A nanobody against UPF0122 protein KQ78_00740

The surface this nanobody covers is mostly helical. It takes in one face of a helix near the target's N-terminus, a second helical stretch rich in aromatic and acidic side chains, and the short loop that follows. The target is UPF0122 protein KQ78_00740 from Candidatus Izimaplasma, and the sequence shown may be a single domain of it.

Target: MDILEKALGIIELYDLYQALLTDKQKEYFESYYFDNFSITEISENMNVSRNAIHDQLKKTVNKLNDFEEKLNLKRLGKERKNIINKLIDVSKDEEVIGLLTELKKVE

Starting nanobody: QVQLQESGGGLVQAGGSLRLSCAASGSTGFRYVPGWYRQAPGKQREFVAISIAGTQYYAGSVKGRFTISRDNAKNTVYLQMNSLEPEDTAVYYCNVYHDGRDYWGQGTQVTVSA

Nothing here is measured in the lab: every structure and binding outcome is a computed prediction. Residues are numbered sequentially along each chain, without an antibody numbering scheme. Replacements are always in the binder, and each variant is made from the current lead and compared with it. We begin with the starting nanobody as the current lead, although it cannot be placed reliably on the target.

1. R31Y/Y32D, both in CDR1, ranks lower. The binder's position is uncertain before and after, so we have no contacts to explain the drop. The starting sequence stays.

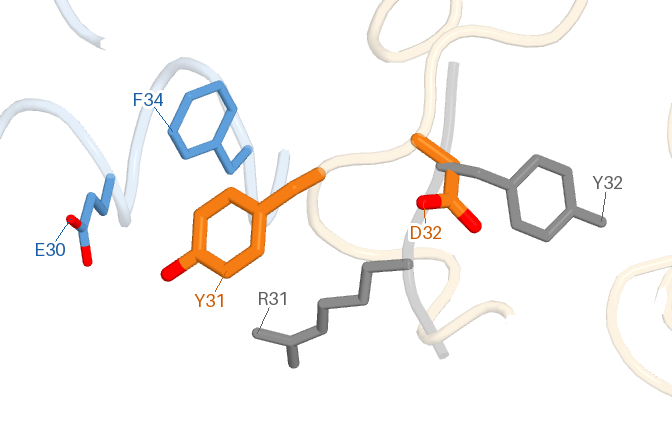
R31Y/Y32D near target E30 and F34, with the old binder laid onto the new pose; old side chains are gray, new ones orange and target residues blue. Dashes in these pictures mark polar contacts in a single prediction; the description keeps to bonds found in a majority of the models.

2. G54Q, in CDR2, ranks far higher and becomes the current lead. We now have a well-defined complex. Where glycine offered no side chain, Q54 rests against target Y32 and S38 and hydrogen-bonds to target N36, including its backbone. A glutamine amide can both donate and accept hydrogen bonds, which plausibly suits this polar loop.

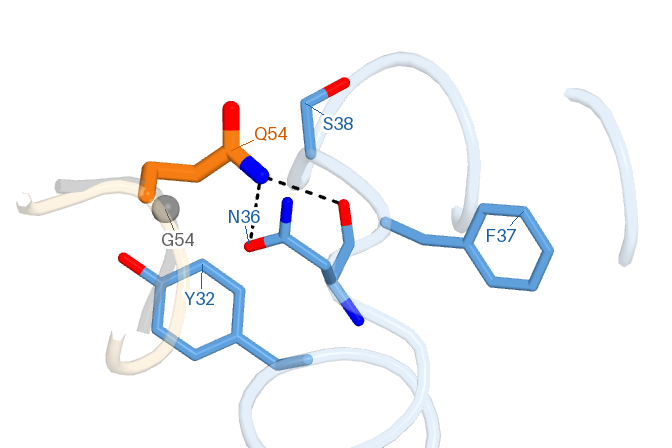
G54Q with target Y32, N36, F37 and S38.

3. With R31G/V33N in CDR1, the design ranks lower. Binder R31 forms salt bridges with target E27, E30 and D35, whereas glycine only grazes target F34. Binder position 33 trades nonpolar contact with F34 for a hydrogen bond to the backbone of target Y33. Binder Y97 also loses its hydrogen bond to target D15, and binder D99 sits near that like charge. The lost salt bridges are a likely cost, though the two replacements cannot be separated.

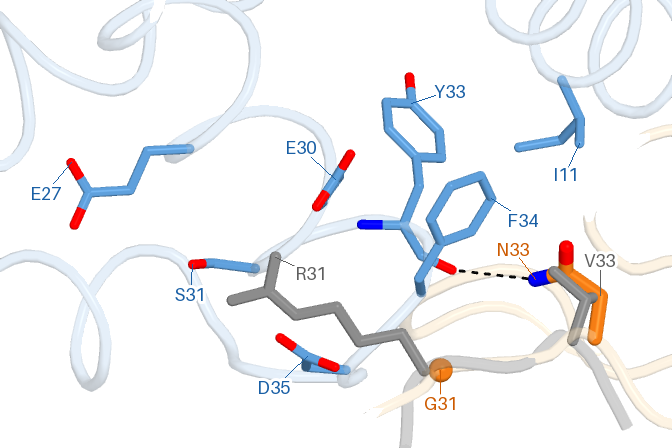
R31G/V33N with target I11, E27, E30, S31, Y33, F34 and D35.

4. Y32S/I52F, spanning CDR1 and CDR2, ranks far lower. In the current lead, binder Y32 just brushes target F34, while I52 nestles among target A7, L8, I11 and Y33. The variant has no reliable placement. A rigid ring may fit that hydrophobic site poorly, but the serine could also contribute.

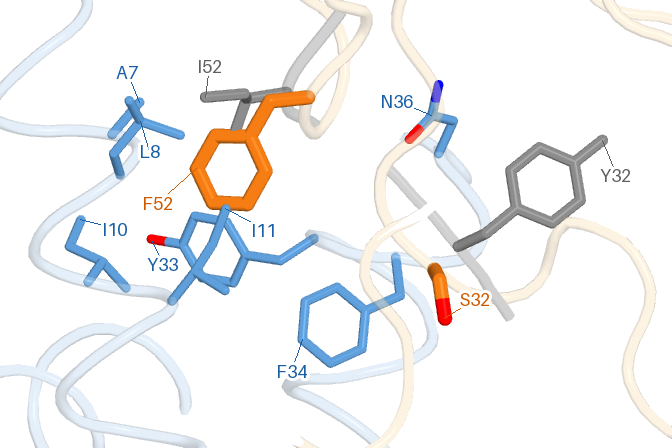
Y32S/I52F with target A7, L8, I10, I11, Y33, F34 and N36.

5. A53Y, alone in CDR2, also ranks far lower. The alanine's methyl group lies against target Y32 and Y33, and with tyrosine there the complex becomes uncertain. We can infer that the loop sits too close to the target to accommodate a large ring.

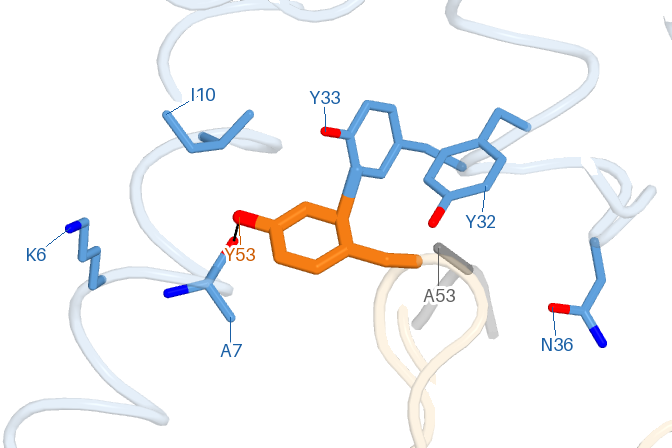
A53Y with target K6, A7, I10, Y32, Y33 and N36.

6. The CDR2 pair I50V/Y57W ranks lower. Valine keeps the isoleucine's contact with target L4. Binder Y57 covers target I3, L4 and A7, but tryptophan reaches only the first two, and binder Q54 loses contact with target Y32. This variant cannot tell us which replacement is responsible.

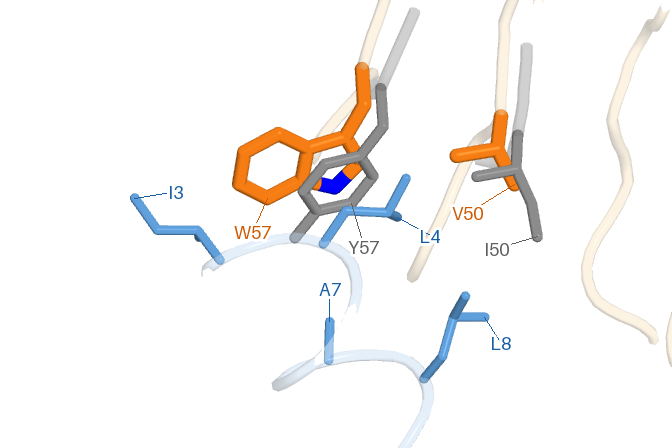
I50V/Y57W with target I3, L4, A7 and L8.

7. Y57W by itself ranks lower too. The same two contacts disappear, from binder position 57 to target A7 and from binder Q54 to target Y32. So the tryptophan is enough to cause a drop. Its larger ring seems to fit the start of this helix less well and may nudge the rest of CDR2.

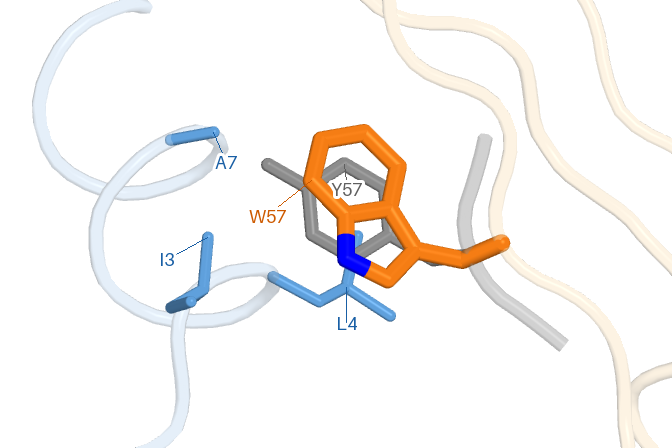
Y57W with target I3, L4 and A7.

8. For V33I/Y97R, in CDR1 and CDR3, the ranking is essentially unchanged. Isoleucine keeps target F34 and adds I11. Binder Y97 lies against target I11 and hydrogen-bonds to D15, whereas arginine only skims target L8, forming no salt bridge with D15. Binder Q54 again loses target Y32. Gains and losses may cancel, and we keep the current lead.

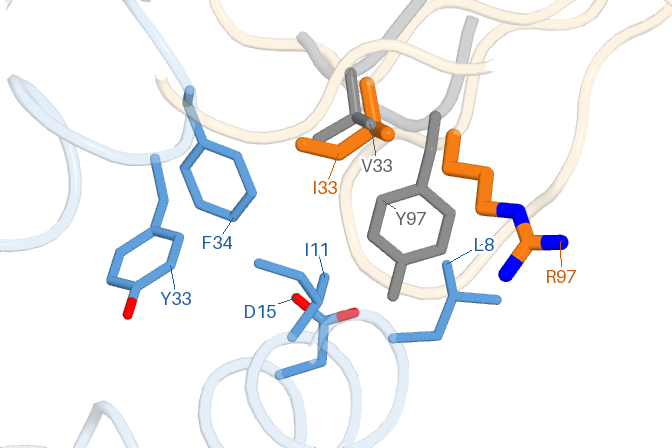
V33I/Y97R with target L8, I11, D15, Y33 and F34.

9. Y97Q/H98R, in CDR3, ranks higher and takes over as the current lead. Glutamine gives up the tyrosine's contacts and makes only slight contact with target L8. But where H98 had no steady partner, R98 forms a salt bridge with target E30 and lies against F34. Binder R31 gains a hydrogen bond to target S31, and the backbone of binder A53 gains bonds to target Y33 and N36, while Q54 loses one to N36. Arginine beside an acidic patch is the likelier benefit, although it is not tested alone.

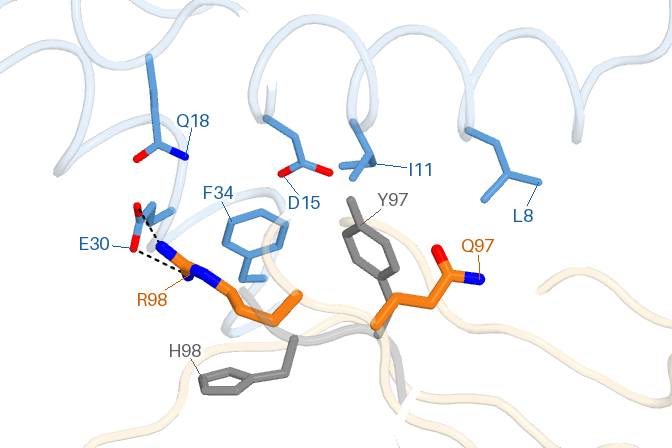
Y97Q/H98R with target L8, I11, D15, Q18, E30 and F34.

10. R31H/I52W ranks far lower. The binder can no longer be positioned with confidence. Histidine is shorter than arginine and mostly neutral, so it is a poor substitute across three target carboxylates. Tryptophan brings a bulky ring to the site where I52 meets target A7, L8 and I11. Either could be the cause.

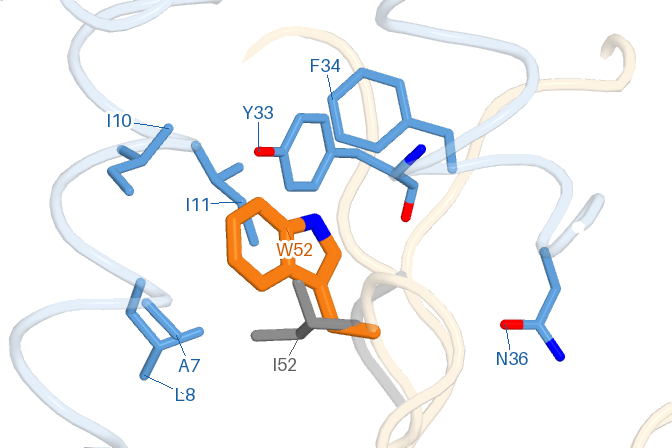
I52W with target A7, L8, I10, I11, Y33, F34 and N36.

11. The CDR1 replacements R31T/Y32N rank far lower. Threonine retains only a glancing contact with target F34, and the salt bridges to E27, E30 and D35 are gone. Binder N32 makes fuller contact with F34 than tyrosine did, but in CDR3, R98 loses target E30 and F34, and D99 loses its hydrogen bond to target Q18. This suggests that the two loops depend on each other.

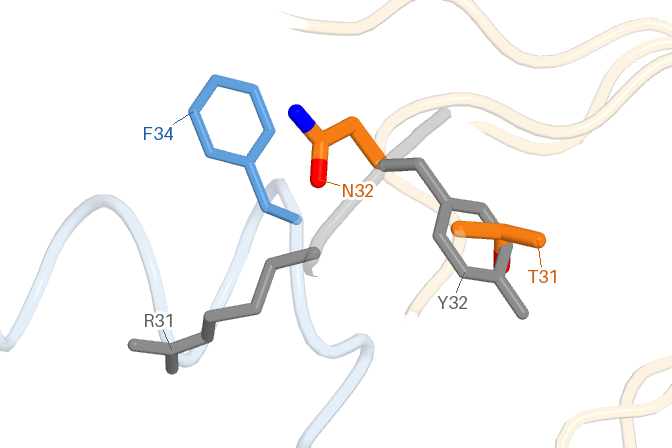
R31T/Y32N near target F34, with the old binder laid onto the new pose.

12. V33Y/P34N, again in CDR1, ranks far lower. The new tyrosine adds target L8 to the valine's contacts with I11 and F34, while asparagine loses the proline's faint contact with target N36. Three hydrogen bonds vanish elsewhere: binder R31 to target S31, binder Q54 to the backbone of target F37, and framework R70 to target N36. Extra bulk, or the loss of proline's rigidity, may shift the binder.

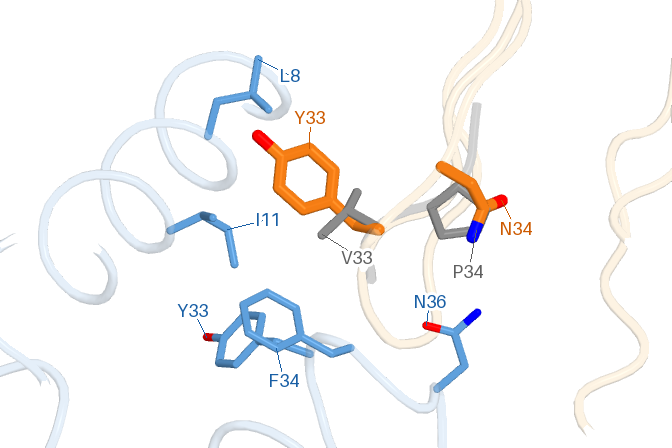
V33Y/P34N with target L8, I11, Y33, F34 and N36.

13. A53G/Q97Y ranks higher, giving us a new current lead. Glycine gives up the methyl contacts with target Y32 and Y33 but keeps its backbone hydrogen bonds to Y33 and N36. The restored binder Y97 again lies against target I11 and hydrogen-bonds to D15, now with R98 beside it. Binder I52 regains target Y33, while I50 loses target L4. Both a closer CDR2 fit and the returning tyrosine may help.

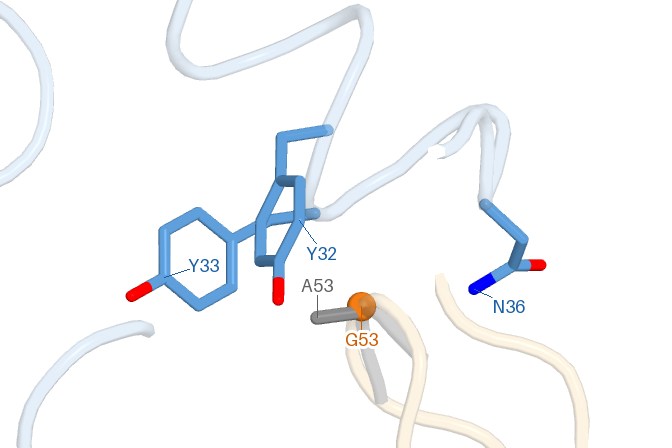
A53G with target Y32, Y33 and N36.

14. I52N/G53Y, in CDR2, ranks far lower. No dependable complex emerges. Asparagine puts a polar group where isoleucine met target A7, L8, I11 and Y33, and tyrosine adds bulk where the binder's backbone bonds to the target. Given variant 5, the tyrosine alone might account for this.

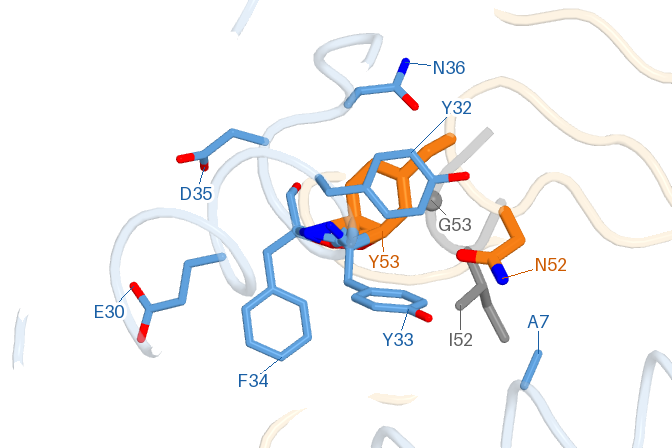
I52N/G53Y with target A7, E30, Y32, Y33, F34, D35 and N36.

15. On its own, G53F ranks far lower. The binder's placement turns uncertain, so the backbone bonds to target Y33 and N36 can no longer be assigned. Phenylalanine lacks tyrosine's hydroxyl yet fares similarly, which points to ring size as the problem.

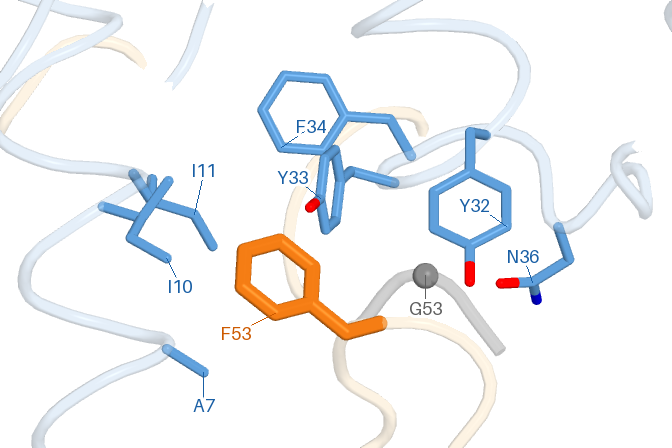
G53F with target A7, I10, I11, Y32, Y33, F34 and N36.

16. Y57R/Y97G, in CDR2 and CDR3, ranks far lower. It removes two rings, one covering target I3, L4 and A7 and the other meeting I11 and D15, and leaves the binding mode unresolved. Variants 8 and 9 tolerate losing Y97, so a charge on the nonpolar patch is a suspect, though glycine may do its own harm.

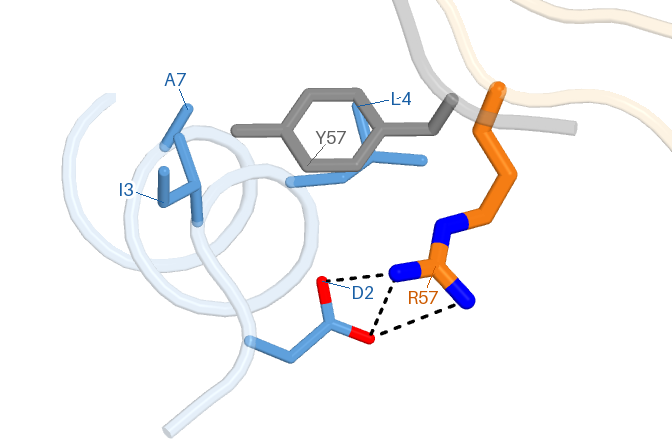
Y57R with target D2, I3, L4 and A7.

The best design overall is variant 13, which carries A53G/G54Q/H98R relative to the start. It ranks far higher than the starting nanobody, and its interface is predicted with confidence.

Final nanobody: QVQLQESGGGLVQAGGSLRLSCAASGSTGFRYVPGWYRQAPGKQREFVAISIGQTQYYAGSVKGRFTISRDNAKNTVYLQMNSLEPEDTAVYYCNVYRDGRDYWGQGTQVTVSA

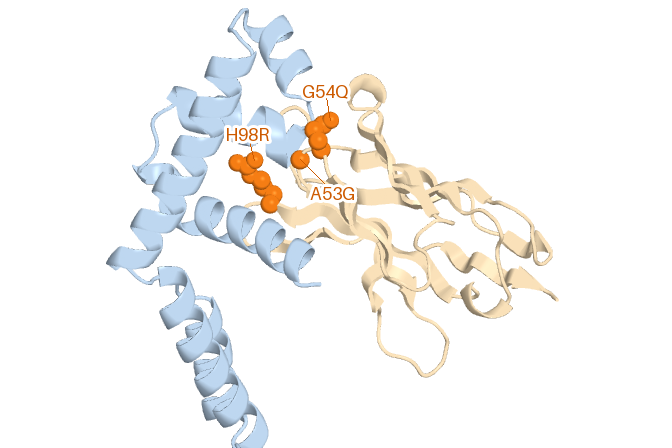
The whole final complex, with the target pale blue, the binder pale orange and the side chains that differ from the start as orange spheres.

So what does this target want? On its first helix, the predictions favor well-fitted hydrophobic side chains: binder I52 among target A7, L8 and I11, Y57 over I3, L4 and A7, and framework F47 against L4. Binder V33 bridges target I11 and F34. Binder Y97 suits the boundary between nonpolar I11 and acidic D15, though it appears replaceable.

Along the acidic stretch, the predictions favor arginines, with binder R31 reaching target E27, E30 and D35, and R98 sharing E30 and leaning on F34. Around the target's loop, they favor a tiny residue at binder position 53, whose backbone bonds to target Y33 and N36, and glutamine at 54, the one replacement shown to help by itself. Framework R70 and N72 add hydrogen bonds to target F34, D35 and N36.

The clearest things to avoid, by these predictions, are an aromatic ring at binder position 53 and tryptophan at 57. Every variant that replaces R31 or I52 also ranks lower, though always alongside a second replacement, so both are best kept.